Nanobody variants against Clostridial hydrophobic W

The target was Clostridial hydrophobic W, from Actinomycetes: MNGFIRKSGKALLAISAASVLALTGMGTAQAQPSGSTTRSADVSAADAVKAELAKRGPSAAAARIVCYRAHVAGIGWQAAVCDGRTAGTTGQSRAIEALEVATGNVGALCLDAHLAGIGWQGVRCGNDYENVVVGTTGQSRRMEALRMSVSSGSVSARAHIQNIGWQGTVRGNPVTVGTTGRSLRLEAIQIDV

Starting nanobody, numbered sequentially along the chain: QVQLQESGGGLVQPGGSLRLSCAASGSIFGIIFMGWYRQDPGKGRELVALIFNDGKTYYAGSVKGRFTISRDNAKNTVYLEMSSLKPEDTAVYYCNAIVITLGDEWAAFWGQGTQVTVSS

The predicted pose of the binder on its target:
Amino acid sequence: MNGFIRKSGKALLAISAASVLALTGMGTAQAQPSGSTTRSADVSAADAVKAELAKRGPSAAAARIVCYRAHVAGIGWQAAVCDGRTAGTTGQSRAIEALEVATGNVGALCLDAHLAGIGWQGVRCGNDYENVVVGTTGQSRRMEALRMSVSSGSVSARAHIQNIGWQGTVRGNPVTVGTTGRSLRLEAIQIDV
Amino acid sequence: QVQLQESGGGLVQPGGSLRLSCAASGSIFGIIFMGWYRQDPGKGRELVALIFNDGKTYYAGSVKGRFTISRDNAKNTVYLEMSSLKPEDTAVYYCNAIVITLGDEWAAFWGQGTQVTVSS
């Protein structure tokens, strides 16, 4: 395998993105925080898959499902959402910095993210009920694009992009959403399987 | 262009063994995963086994313990060793790969299929 750049990104310096305009630039301080209420009880994407299938009951035990949560600039990790619902924010000029995704009844997924200063981070894969994470946290590094493949069926996705708004839905396997080479934030995303 | 070529199918008795091969050729920067799917007439393709770029594998429950997927990265080839074959393993077996193309894009390719028939 070649042509990919992998960053094992153990962030060393916790450079806070908290700007010194916190007292005046409250426009970004009104970012919608994650719906998560606790750190240790924060529901991972994989745990959200399991919880959502349990909530839907035995008749939906074989249903294909995808859950995901975004790490958003200035907010941190949001609560996980599933099956086409929005992760990230719109209208707040906030990038997604990392994305955690898990599937159920799909088999497996692979992800890669295009990141500012890095380009394509490198492929990461996981089976159903495993978290796959792309992007970085604590580095103030915007995500610009995402590509995804699944082992069975197809993916539908769309991204909300700086200065563009929502792109059209892309359906296929694999899929790519967002932009590269334009230095535009990927701000929100919807994924369905 | 990328092409996948399957081989190794055929007729075998119940309890027998077969080895399928799938060679990927063409302009490939990398392979994200390769694997095997099978299809009965009139049905969708069922995932059988996958191998990822990092060597992790996946098996469908119906074949786990009987089938083994492996790869030769130098040849961009995967193999499916099938043992303890049963009549319900009868199907057309398709190779699939998700690759990274020369344009640094992900793309899916499928082979033409190879018939496996398990019957006395």

All structures and binding outcomes were predictions from computer-built interfaces, not measurements.

1. The Leu50→Tyr replacement in the binder's CDR2 was predicted to be neutral for binding. Leucine had rested against target Ser151. Tyrosine kept that contact and added hydrogen bonds to target Asn127 and the backbone of Gly107 and Ala108. The extra bonds brought no net gain, so the starting design remained the current lead.

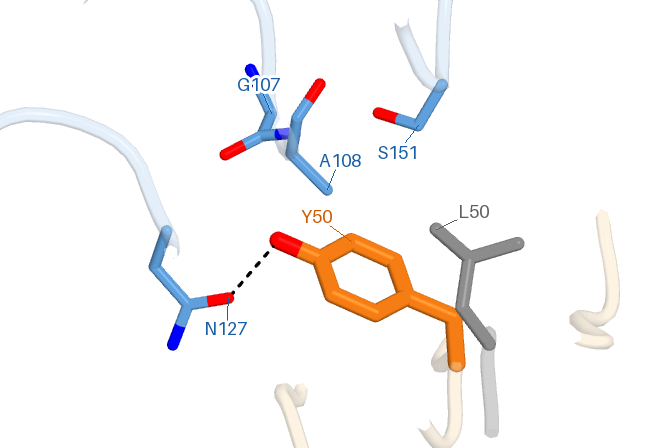
Leu50→Tyr, with the old side chain gray, the new one orange, and target Gly107, Ala108, Asn127 and Ser151 blue. Each close-up shows one of several predicted models, with close polar atoms joined by dashes; some don't hold up in repeat predictions, and the text doesn't count them.

2. The binder bearing Asn53→Phe in CDR2 was predicted to stick to the target better than the current lead. Asparagine had only grazed target Val123, whereas the ring nestled among Phe4, Ile5, Arg6, Lys7, Val123 and Cys125. In CDR1, binder Phe29 also gained contact with target Ile5, and binder Ile31 with target Gly3. The large hydrophobic group probably helped hold the target's N-terminal loop in place. This replacement was carried forward.

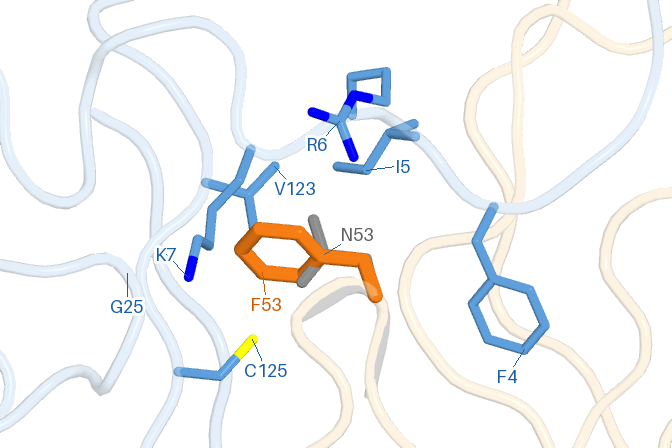
Asn53→Phe near target Phe4 to Lys7, Val123 and Cys125, with the old binder overlaid on the new pose.

3. Trp106→Tyr + Ala108→Phe in CDR3 produced far looser predicted binding than the current lead. The tryptophan had covered target Cys110 to Asp112, Val123, Arg147 to Ser149 and Pro174, while the alanine just brushed Asn173 and Pro174. The variant could not be placed reliably. Losing the broad indole was a plausible cause, although neither replacement was tested alone.

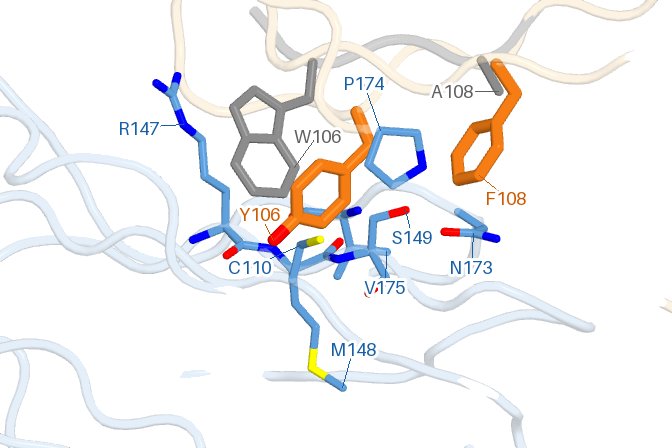
Trp106→Tyr + Ala108→Phe overlaid on the earlier pose, near target Cys110, Arg147, Ser149 and Pro174.

4. The Ile28→Leu change in CDR1 made little difference to modelled binding. Isoleucine had no stable contact, and leucine only skimmed target Gly3, which suggested a peripheral position. The current lead stood.

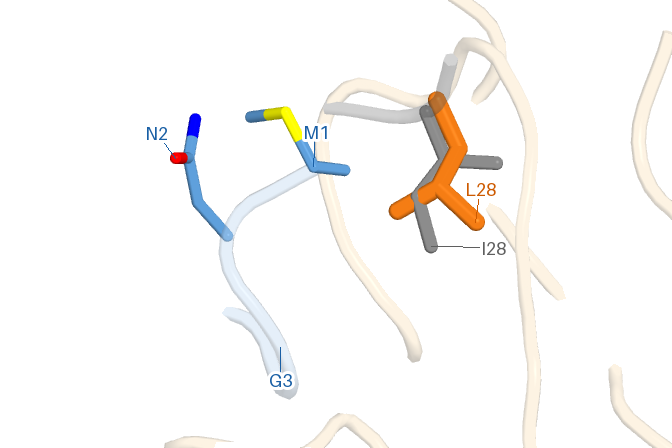
Ile28→Leu near target Met1, Asn2 and Gly3.

5. The design bearing Phe52→Met in CDR2 was expected to stick about as well as the current lead. Methionine retained target Ala108 and Cys125 but gave up Cys110. The pose shifted, and CDR1 lost contacts with the target's N-terminal loop while binder Phe33 gained target Ala108, Leu109 and Ser149. These effects may have cancelled, and the replacement was not kept.

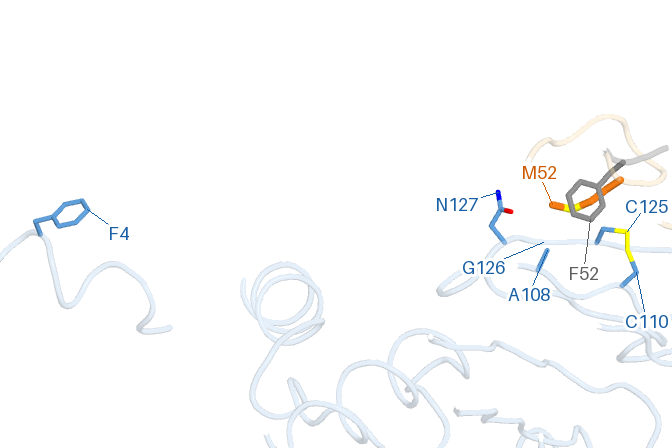
Phe52→Met near target Ala108, Cys110 and Cys125.

6. Ala107→Ser in CDR3 gave looser computed binding than the current lead. Both side chains scarcely reached target Pro174, and elsewhere binder Phe29 lost target Ile5. A polar group may have been unwelcome beside binder Trp106, but the contacts did not settle the cause.

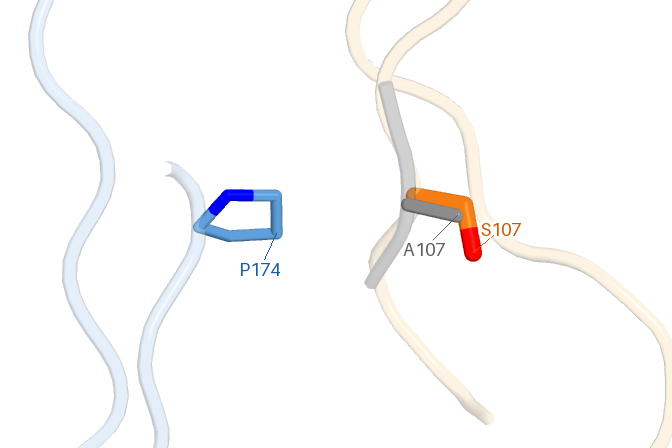
Ala107→Ser beside target Pro174.

7. The Phe53→Val replacement was predicted to hurt binding. Valine held none of the ring's contacts with target Phe4 to Lys7, Val123 or Cys125. The binder shifted, and CDR1 lost contacts with target Gly3 and Ile5. Hydrophobicity alone was apparently insufficient without the ring's reach.

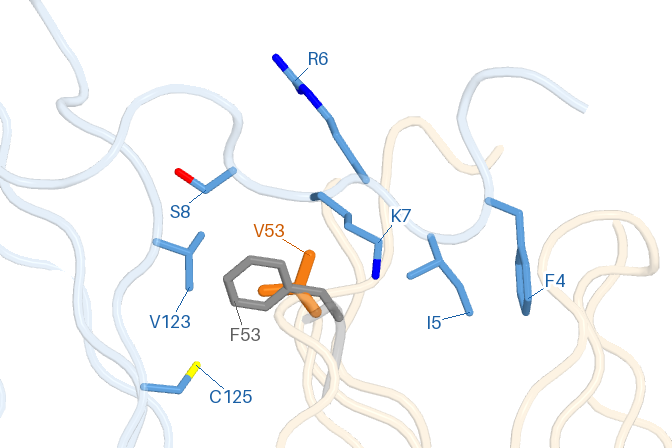
Phe53→Val near target Phe4 to Ser8, Val123 and Cys125.

8. With Gly30→Val in CDR1, the binder was predicted to stick far worse than the current lead. Glycine had lightly touched target Gly3 and Ile5, whereas valine made no lasting contact. Binder Ile31 lost its backbone hydrogen bond to target Ile5, and a new salt bridge from binder Lys56 to target Glu130 did not compensate. The branched side chain probably disturbed the close pairing of the two backbones.

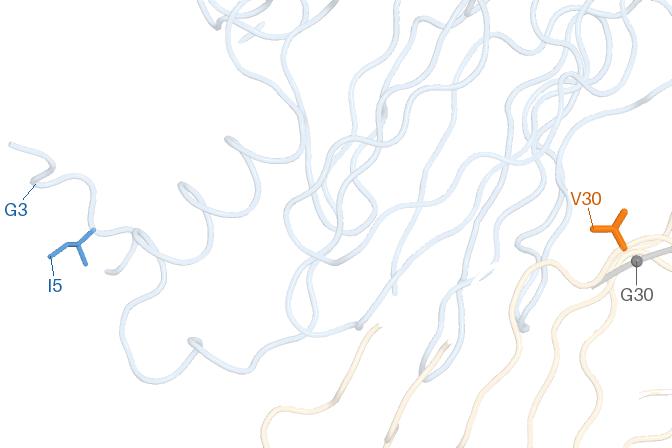
Gly30→Val beside target Gly3 and Ile5.

9. Lys56→Ser + Asp104→Leu produced looser modelled binding than the current lead. In CDR2, serine dropped the lysine's faint contact with target Cys125. In CDR3, leucine preserved the backbone hydrogen bond to target Arg147 but, being uncharged, forfeited the salt bridge. That seemed the likelier cost, though the pair was never separated.

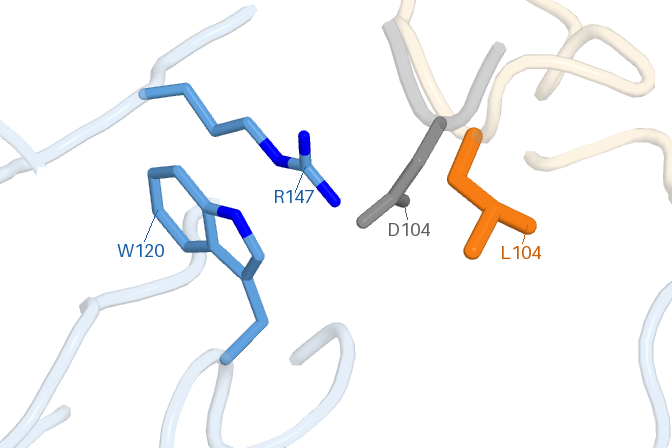
Asp104→Leu near target Trp120 and Arg147.

10. The Gly30→Pro change hurt predicted binding badly. The glycine's light contacts disappeared, the pose moved, and binder Ile31 lost its packing and backbone hydrogen bond with target Gly3. Together with the valine result, this suggested that CDR1 needed glycine's small size or backbone freedom here.

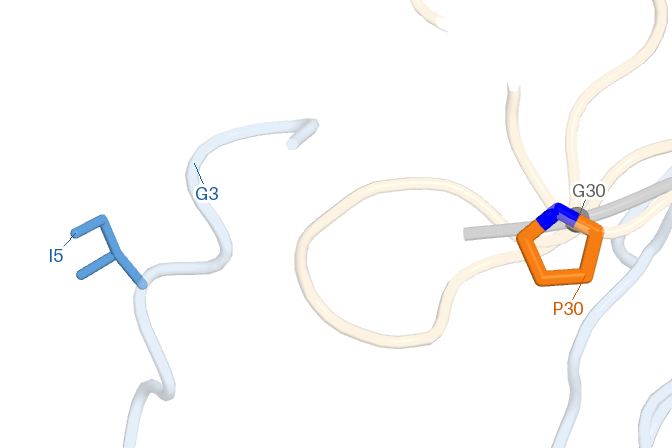
Gly30→Pro beside target Gly3 and Ile5.

11. The binder carrying Ile31→Leu + Ala107→Thr was expected to stick far worse than the current lead. Isoleucine had packed against target Gly3 and Phe4 and made backbone hydrogen bonds with Gly3 and Ile5. Leucine held none of these, and binder Phe53 and Asp54 both stopped packing against target Lys7. Threonine, like alanine, only grazed target Pro174. This design alone could not apportion the loss.

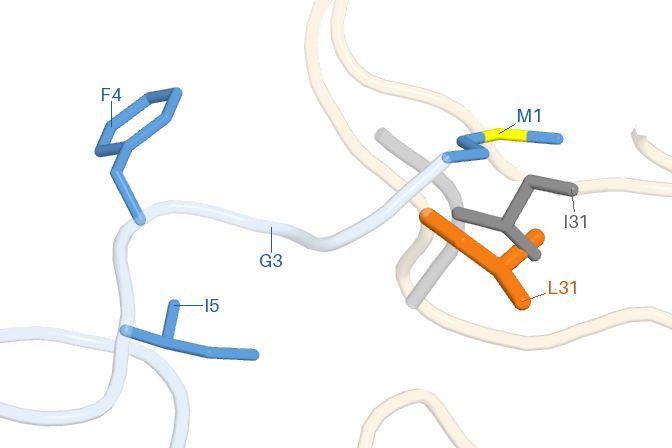
Ile31→Leu near target Gly3, Phe4 and Ile5.

12. Gly26→Trp + Ile32→Leu, both in CDR1, gave far looser computed binding than the current lead. Position 26 had no stable contact before or after. At position 32, leucine kept target Val123 but lost Cys110, and in the shifted pose binder Ile31 let go of target Gly3. Either altered branching or a loop distorted by the tryptophan could have been responsible.

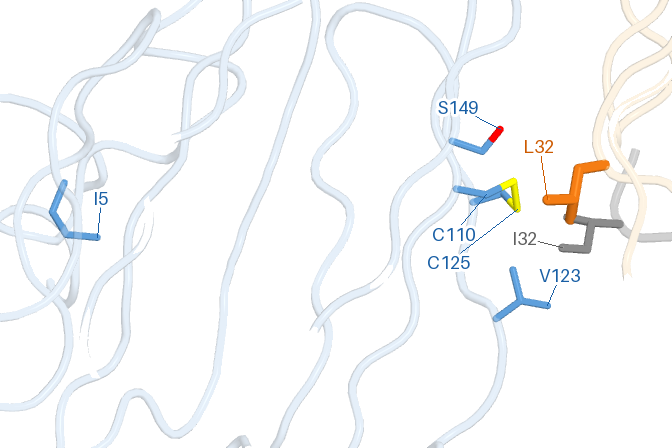
Ile32→Leu near target Cys110, Val123 and Cys125.

13. The Ile98→Leu replacement in CDR3 was predicted to help binding. Isoleucine had hardly reached target Ser149 and Pro174, while leucine settled against both, probably because its branch sits farther from the backbone. Binder Lys56 also gained a salt bridge to target Glu130, and binder Thr57 a backbone hydrogen bond to target Asn127, although binder Phe29 lost target Ile5. This design became the current lead.

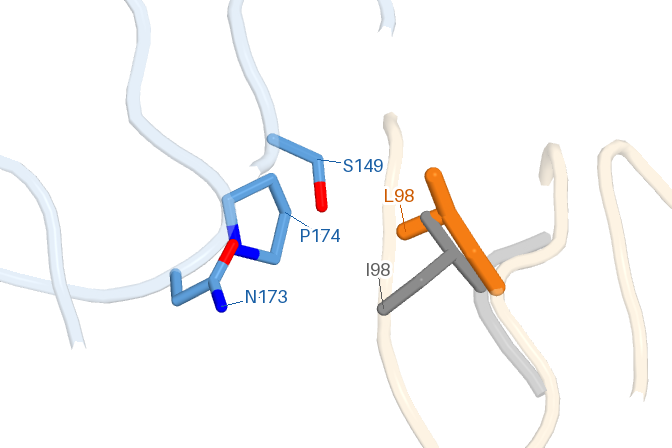
Ile98→Leu near target Ser149, Asn173 and Pro174.

14. The design bearing Ile31→Leu + Tyr58→Gly was predicted to stick about as well as the current lead. This time leucine preserved the isoleucine's packing and backbone bonds, casting suspicion on the threonine or the combination in design 11. In CDR2, glycine gave up the tyrosine's packing against target Gly107 and Asn127, perhaps offset by new contacts from binder Tyr37 to target Ser151 and Ser152. Neither replacement was kept.

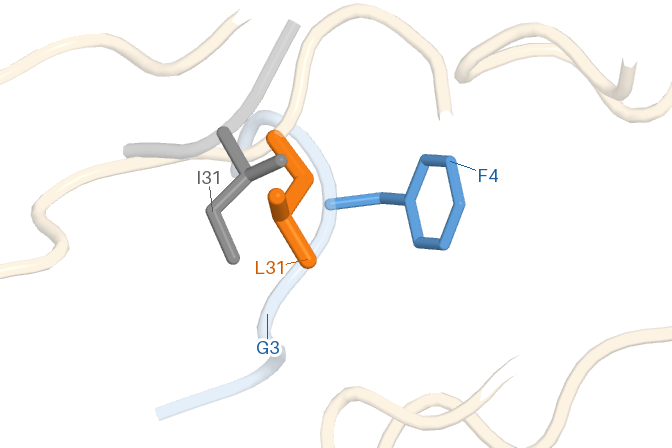
Ile31→Leu beside target Gly3 and Phe4.

15. Leu50→Lys + Ala107→Glu produced far looser predicted binding than the current lead. Lysine hydrogen-bonded to target Ser151, which the leucine had only brushed in the current lead. Glutamate stayed at the fringe of target Pro174, and binder Leu98 lost target Ser149. Partly burying either new charge may have been costly, but the contacts alone did not explain so large a drop.

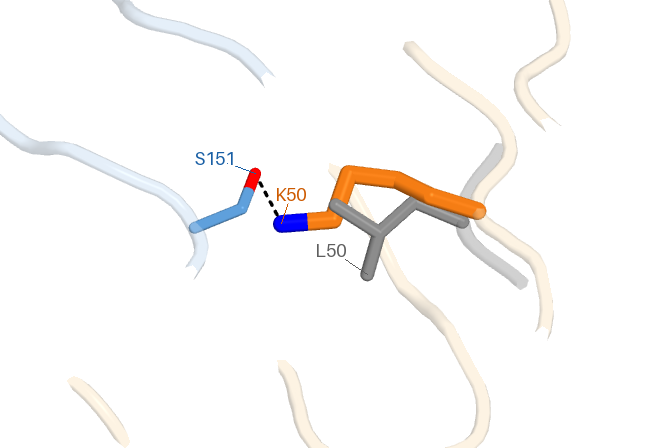
Leu50→Lys beside target Ser151.

16. The Phe52→Ile + Tyr58→Asn pair in CDR2 helped modelled binding. Isoleucine kept target Cys125 while giving up Ala108 and Cys110. Asparagine retained the tyrosine's packing and added hydrogen bonds to target Asn127 and the Gly107 backbone, and binder Ile51 gained target Phe4. The short amide seemed well suited to this polar patch, although neither replacement could be credited separately. Both were kept.

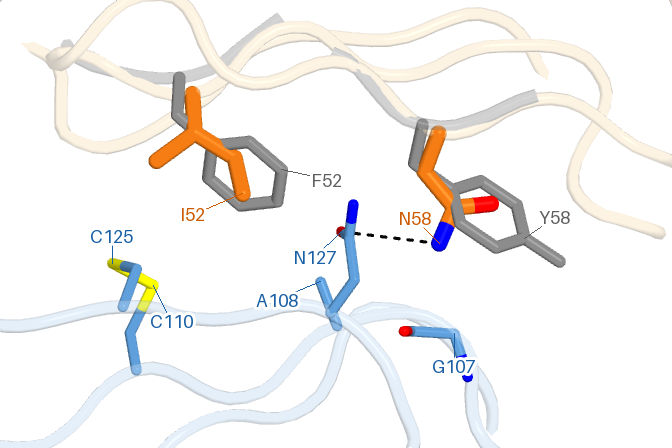
Phe52→Ile + Tyr58→Asn near target Gly107, Ala108, Cys110, Cys125 and Asn127.

The best design overall combined Phe52→Ile + Asn53→Phe + Tyr58→Asn + Ile98→Leu and was predicted to bind far better than the start, with a confidently modelled interface: QVQLQESGGGLVQPGGSLRLSCAASGSIFGIIFMGWYRQDPGKGRELVALIIFDGKTNYAGSVKGRFTISRDNAKNTVYLEMSSLKPEDTAVYYCNALVITLGDEWAAFWGQGTQVTVSS

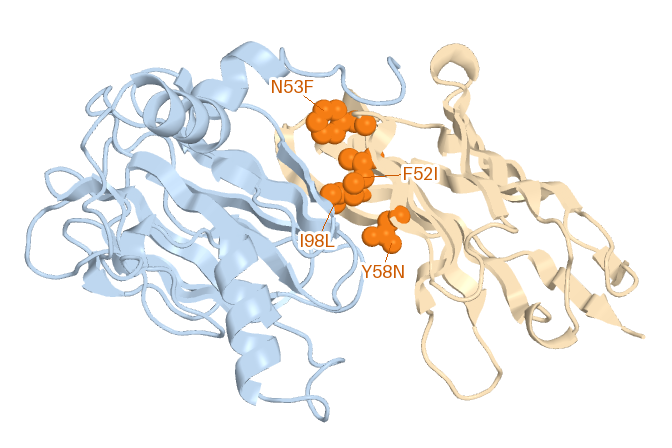
The final complex, with the target pale blue, the binder pale orange and the side chains that differ from the start as orange spheres.

The predictions favored two large aromatic anchors on the binder: Phe53 against the target's N-terminal loop, Val123 and Cys125, and Trp106 across the strands bearing target Cys110 and Arg147. Around them, the best design placed aliphatic Ile32 on target Cys110 and Val123, and Leu98 on target Ser149 and Pro174. Its polar contacts included Asp104 with target Arg147, Asn58 with target Gly107 and Asn127, and framework Tyr37 with target Ser151. Binder position 52 accepted several hydrophobic side chains.

The predictions also favored glycine at binder position 30, apparently to let Ile31 pair with the target backbone, and alanine at 107. They argued against a small side chain at 53, a branched or rigid residue at 30, and added polarity at 107. Less certainly, because those replacements came in pairs, they also argued against shrinking Trp106, reshaping Ile32 or removing the charge at 104.